User: A phenylalanine on a target loop sits among several side chains of my nanobody. The target is ribosomal RNA large subunit methyltransferase H from Candidatus Uhrbacteria.

Target: MYRFNIVTVGGIKNGPLAELVSHYRKLLRPFAKVDVVEVKEVRRTAKDAFSILLTEHGKEYFTGDFAEQISAWSEHETRTIEFVVAGPFGVDKTVEKNFDATLSLSKFTFPHDVATTLLYEQLYRAMTILAGKTYHY

Starting nanobody: EVQLVESGGGLVQPGGSLRLSCAASGFTSGLFLESWVRQAPGKGLEWVSYIIPALNYTNYADSVKGRFTISRDNSKNTLYLQMNSLRAEDTASYYCARVNFARPWEAVWGQGTLVTVSS

The predicted pose of the binder on its target:
């Protein structure tokens, strides 16, 4: 079973995006334990996790490559993966150096509520690929 | 396959108004958002607003709340940004984009339209 930490600066306001995120959390339950951490500033929160900074300048992965990367980052389900959602323009390089990797979901700029929702969507798709299931639109 | 074309930029006095349009050709199946992003001369990109039509949901950057309104005409496949009470700091190139939630790396951009707010 995978373990994911989702770290955001603040939460997502009640409304359609919060409901969509809740829906993806339910869909992820067969594949992963998901913990949500709200912080006041962008930082990693777990020493023994593989910590990934989401930023527009990070590395892009297409769906199949992302799924394989999730498996590798988890060391085949033995290590927690932490996703830290930065704001639309990321952080300076001194903060970025504290993370084990960077990830971009799109080169387009998003606020954290959209970026978090996209992350959940992509995690679900990756989990269905790793389980041999096909995600359908 | 989707193409976006912005229009409506120009020169305007402080306190004035402009309406930007983003005409789309083609359709996106599934959940998508459309957004306005701006880039002031010599600066980085700044997110302005988004709409998620299927959720009837909009959001705005704090810097534009109460002054700008995002909307969409579904019959014309066109996104709008109504900009009121314009300030010098709103001077920027304005871009529209469409993002499919299933494939966010395949975001589509327009070419941009320049808005200049000056006395």
């Amino acid at each position: 079973m995978y373990r994911f930490n989702i770290v955001t600066v603040g939460g997502i306001k009640n409304g359609p995006l919060a409901e969509l995120v809740s829906h993806y959390r339910k869909l992820l339950r067969p594949f992963a334990k998901v913990d949500v951490v709200e912080v006041k500033e962008v930082r990693r929160t777990a020493k023994d996790a593989f910590s990934i900074l989401l930023t527009e300048h990070g590395k892009e992965y297409f769906t199949g490559d992302f799924a394989e990367q999730i498996s590798a980052w988890s060391e085949h389900e033995t290590r927690t993966i932490e996703f830290v959602v930065a704001g639309p323009f990321g952080v300076d390089k001194t903060v970025e150096k504290n993370f084990d990797a960077t990830l971009s979901l799109s080169k387009f700029t998003f606020p954290h509520d959209v970026a978090t929702t996209l992350l959940y969507e992509q995690l679900y798709r990756a989990m269905t690929i790793l389980a041999g299931k096909t995600y359908h639109y | 396959e989707v193409q976006l074309v912005e229009s409506g930029g120009g020169l305007v006095q402080p306190g004035g108004s402009l309406r930007l349009s983003c005409a789309a050709s083609g359709f996106t199946s599934g959940l998508f958002l459309e957004s306005w992003v701006r880039q002031a001369p010599g600066k980085g990109l700044e997110w302005v607003s988004y709409i998620i039509p299927a959720l009837n949901y909009t959001n705005y950057a704090d810097s534009v709340k109460g002054r700008f309104t995002i909307s969409r005409d579904n019959s014309k496949n066109t996104l709008y940004l109504q900009m009121n009470s314009l300030r010098a700091e709103d001077t920027a190139s304005y871009y529209c984009a469409r993002v499919n939630f299933a494939r966010p790396w395949e975001a589509v951009w327009g070419q941009g339209t320049l808005v200049t707010v000056s006395s």

What surrounds that ring?

Advisor: Target Phe108 meets binder Ser35, Val37, Ala97 and Trp109, numbering each chain sequentially. All structures and binding effects here are predicted, and none is measured.

User: What happens with alanine in place of Phe101 in the binder's CDR3?

Advisor: Phe101 rests against the target's helical Thr117 and Leu118. Predicted binding is weaker. Alanine keeps the backbone hydrogen bond to target Gln122 but loses the packing, probably because it is too short.

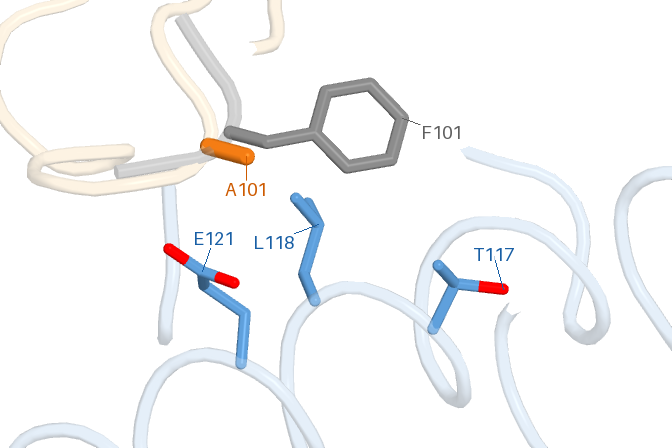
Alanine in place of Phe101 near Thr117 and Leu118, with the old side chain gray, the new orange and target residues blue. Dashes in these pictures mark polar contacts in a single prediction; the text goes by what most predictions agree on, which may be fewer bonds.

User: And threonine in place of Ala97, with tyrosine in place of Pro104?

Advisor: Ala97 touches target Phe108; Pro104 meets Leu105, Leu118 and Gln122 and bonds through its backbone to Ser106. This variant is a poorer predicted binder. Threonine retains Phe108 and tyrosine bonds to target Tyr61, but several CDR3 backbone bonds disappear, suggesting a displaced loop.

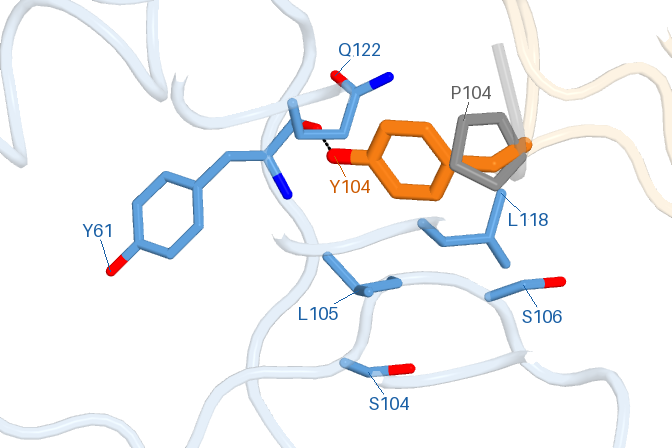
Tyrosine in place of Pro104, near target Tyr61, Leu105 and Gln122.

User: What about tyrosine in place of Leu33, leucine in place of Phe101 and threonine in place of Arg103?

Advisor: CDR1's Leu33 contacts target Phe110 and Val114, Phe101 covers Thr117 and Leu118, and Arg103 grazes Gln122. Predicted affinity decreases sharply. Tyrosine adds target Phe108 and Pro111, but leucine holds only Leu118 and threonine makes no lasting contact. The CDR3 losses may outweigh the gains.

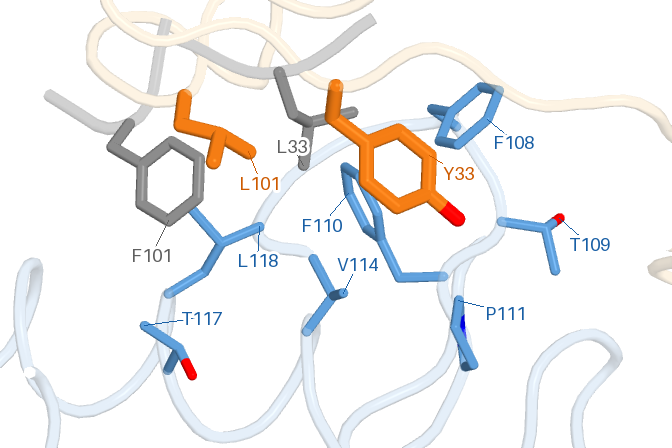
Leucine in place of Phe101 and tyrosine in place of Leu33, near target Phe110 and Leu118.

User: Valine in place of Leu55, glutamate in place of Asn100 and histidine in place of Trp105?

Advisor: CDR2's Leu55 touches target Pro16, Asn100 has no stable partner, and Trp105 lies against target Phe62, Thr63 and Gln122. The variant is favored by the calculation and becomes the current lead. Valine adds target Leu20, glutamate stays unengaged, and histidine hydrogen-bonds to target Glu60 and the Tyr61 and Leu105 backbones. A smaller polar ring may suit this edge, though no edit is isolated.

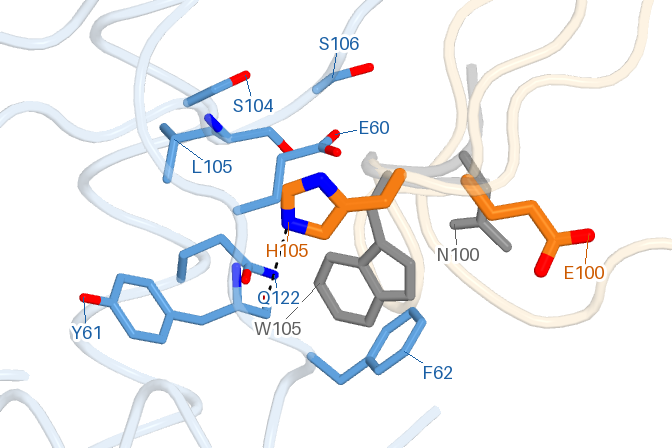
Histidine in place of Trp105 and glutamate in place of Asn100, with target Glu60, Tyr61 and Leu105.

User: Glutamine in place of Leu33, asparagine in place of Ala97 and phenylalanine in place of Val99?

Advisor: Together the old residues cover target Phe108, Phe110 and Val114. Predicted binding is much weaker than the current lead's. Phenylalanine reaches target Phe110 and Leu118, but glutamine only skims the surface and asparagine disengages. Amides probably suit this greasy patch poorly.

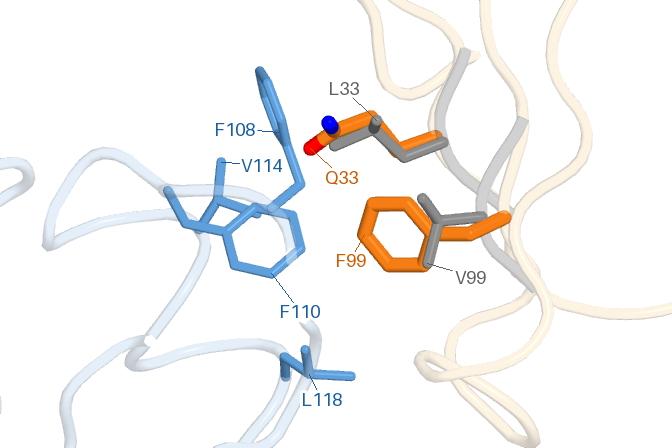
Phenylalanine in place of Val99 and glutamine in place of Leu33, near target Phe108 and Phe110.

User: How about tyrosine in place of Val55 and asparagine in place of Phe101?

Advisor: Val55 meets target Pro16 and Leu20; Phe101 now spans Thr117, Leu118 and Glu121. This variant is far inferior by the score. No reliable bound arrangement emerges, so contacts cannot explain why.

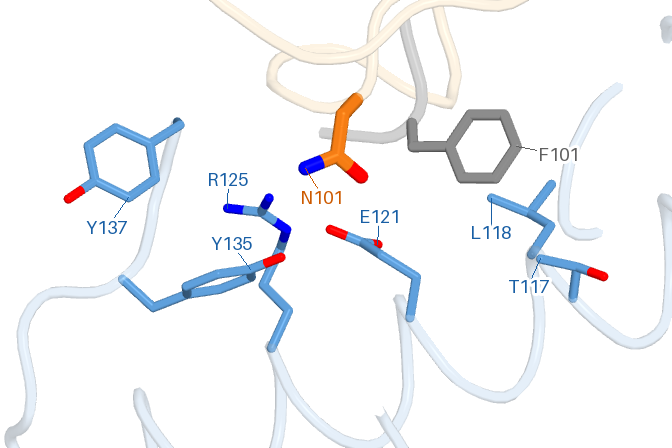
Asparagine in place of Phe101, overlaid on the earlier pose near target Thr117, Leu118 and Glu121.

User: Serine in place of Gly30, with tyrosine in place of Phe101?

Advisor: CDR1's Gly30 has no regular contact, while Phe101 sits on that same helix. Predicted affinity increases, making this the current lead. Serine brushes target Tyr137; tyrosine keeps the ring's contacts, adds Leu20 and hydrogen-bonds to Thr117. Its hydroxyl plausibly helps, although serine may contribute.

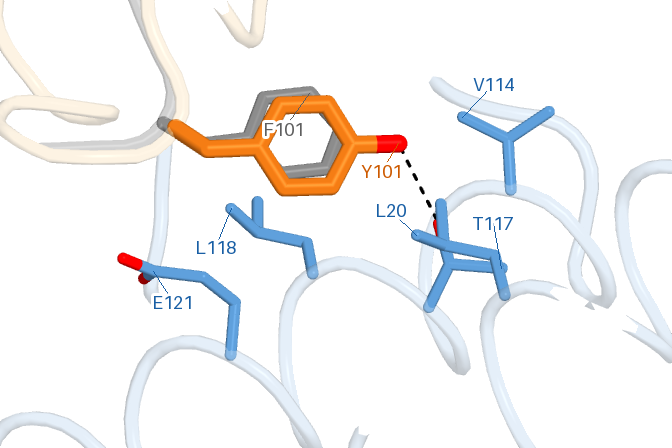
Tyrosine in place of Phe101, near target Leu20 and Thr117.

User: What does leucine in place of Asn59 do?

Advisor: In the current lead, this CDR2 asparagine lacks a steady partner. The variant is a better predicted binder and is carried forward. Leucine settles against target Pro111, whose nonpolar ring likely prefers a hydrocarbon neighbor.

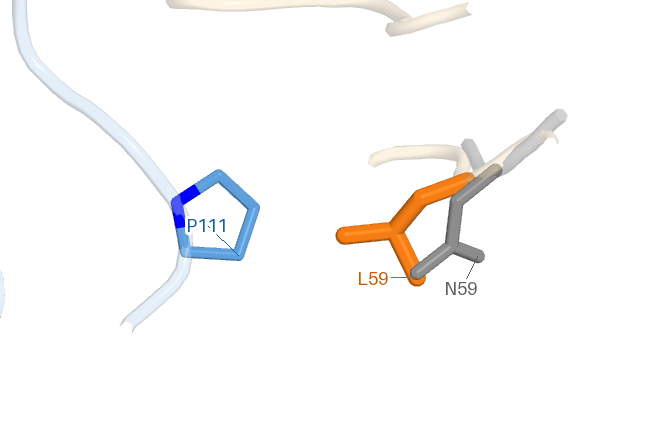
Leucine in place of Asn59, beside target Pro111.

User: Leucine in place of Val99, methionine in place of Tyr101 and alanine in place of Pro104?

Advisor: Val99 touches target Phe108 and Phe110, Tyr101 bridges Leu20 and the Thr117 helix, and Pro104 meets Leu105, Leu118 and Gln122. The variant is strongly disfavored by the calculation. Leucine preserves its contacts, but methionine keeps only a backbone bond and alanine packs against Leu118 alone. Losing both rings probably loosens the fit.

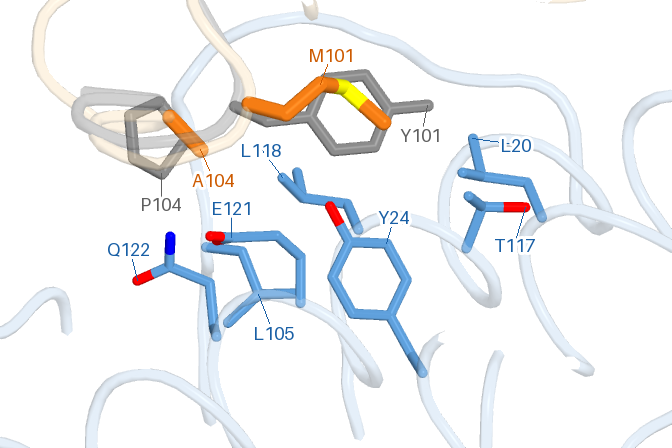
Methionine in place of Tyr101 and alanine in place of Pro104, near target Thr117, Leu118 and Gln122.

User: And arginine in place of Tyr50?

Advisor: This CDR2 tyrosine leans on target Pro111 and bonds to the Thr109 backbone. Predicted affinity decreases greatly. The complex cannot be placed with confidence, so a penalty for burying charge is only a guess.

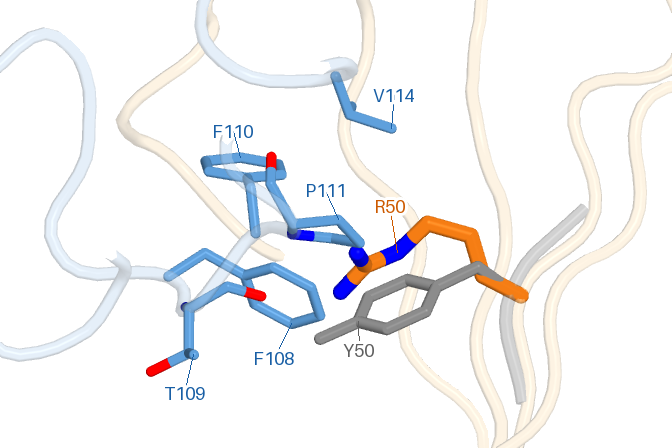
Arginine in place of Tyr50, overlaid on the earlier pose near target Thr109 and Pro111.

User: Arginine in place of Tyr57, with alanine in place of Pro104?

Advisor: CDR2's Tyr57 contacts target Asn14, Leu17 and Val114; Pro104 nestles among Leu105, Leu118 and Gln122. This is a much poorer predicted binder. Its placement is uncertain, and neither edit can be singled out.

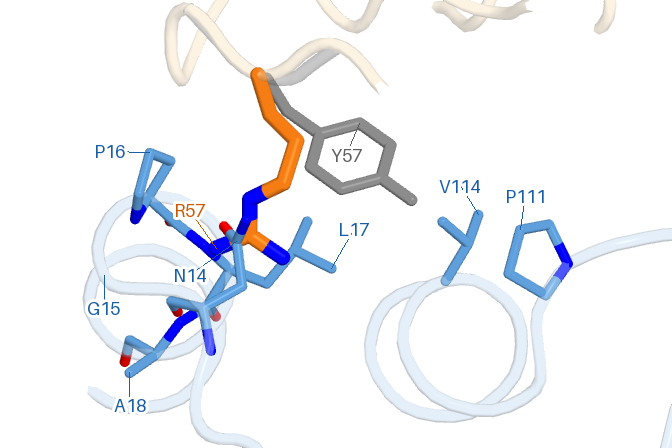
Arginine in place of Tyr57, overlaid on the earlier pose near target Asn14, Leu17 and Val114.

User: What about arginine in place of Tyr101?

Advisor: Tyr101 covers target Leu20, Thr117, Leu118 and Glu121. Predicted binding is far weaker. Arginine forms a salt bridge with Glu121 but leaves the others, suggesting that charge pairing cannot replace the ring's packing.

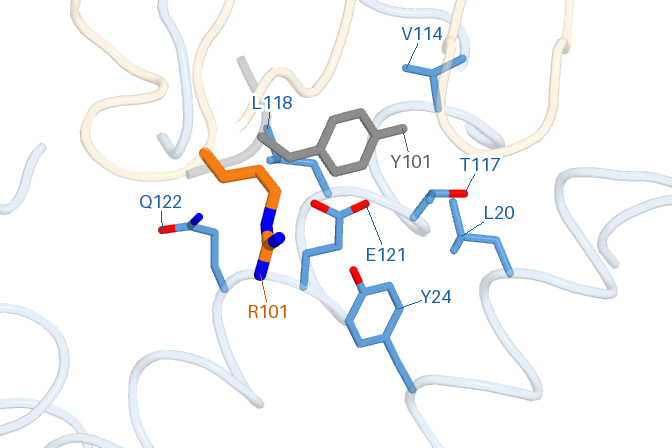
Arginine in place of Tyr101, near target Leu118 and Glu121.

User: Phenylalanine in place of Tyr57?

Advisor: Tyr57 lies against target Asn14, Leu17 and Val114. Predicted affinity is essentially unchanged, and the current lead stays. Phenylalanine makes the same contacts, so the hydroxyl seems dispensable.

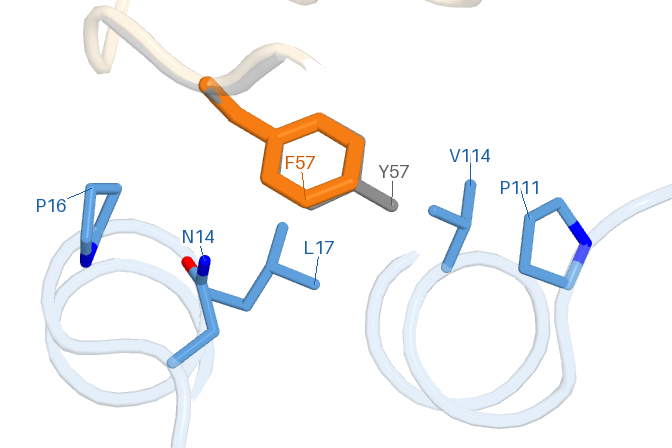
Phenylalanine in place of Tyr57, near target Asn14, Leu17 and Val114.

User: How does glycine in place of Ala102 fare?

Advisor: Ala102 lightly brushes target Thr63, Glu121, Gln122 and Arg125. The variant is markedly inferior by the score. Glycine makes a backbone bond to Gln122, so contacts do not explain the drop; extra loop flexibility might.

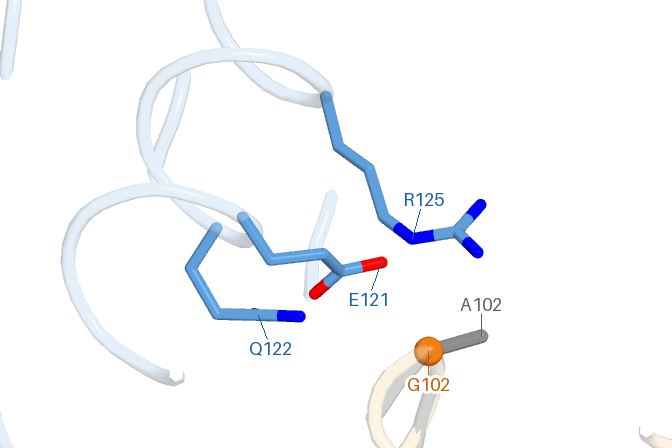
Glycine in place of Ala102, near target Glu121, Gln122 and Arg125.

User: And glutamine in place of Tyr101?

Advisor: Tyr101 spans target Leu20, Leu118 and Glu121 and bonds to Thr117. Predicted affinity decreases steeply. Glutamine keeps Glu121 and bonds to target Arg125 but loses both leucines and Thr117. Polar bonds again appear unable to replace the ring.

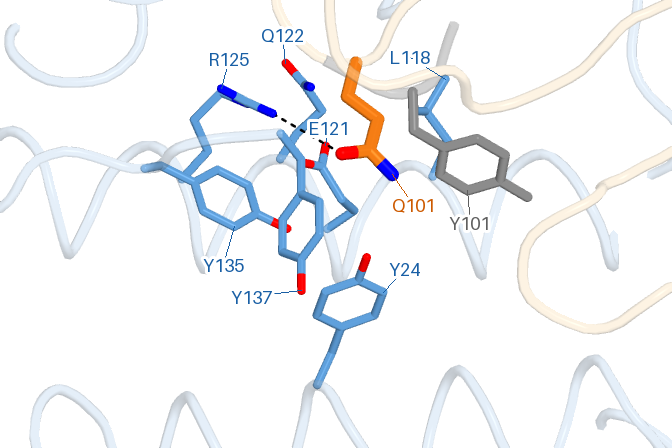
Glutamine in place of Tyr101, near target Glu121 and Arg125.

User: Which design comes out best, and what does this target want?

Advisor: The best carries Ser30, Val55, Leu59, Glu100, Tyr101 and His105, and is a far better predicted binder than the start.

Final nanobody: EVQLVESGGGLVQPGGSLRLSCAASGFTSSLFLESWVRQAPGKGLEWVSYIIPAVNYTLYADSVKGRFTISRDNSKNTLYLQMNSLRAEDTASYYCARVEYARPHEAVWGQGTLVTVSS

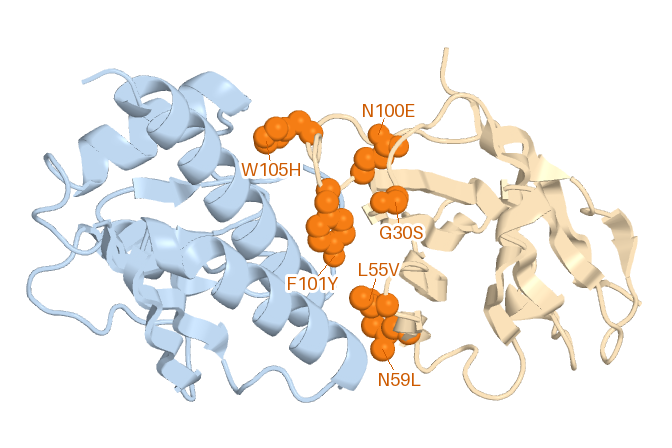
The final complex, target pale blue and binder pale orange, with side chains changed from the start as orange spheres.

The predictions favor largely nonpolar cover over target Phe108, Phe110 and Pro111, supplied by binder Leu33, Trp47, Tyr50, Leu59, Ala97, Val99 and Trp109. They favor an aromatic ring at binder position 101, tyrosine in the best design, and accept either tyrosine or phenylalanine at 57. Alanine is preferred to glycine at 102. Binder Pro104, and His105 facing target Glu60, also look suitable, though that evidence comes from combined edits.

They argue against nonaromatic residues at 101, even those gaining polar bonds, against arginine at 50 and, less certainly, against amides facing the target's phenylalanine patch.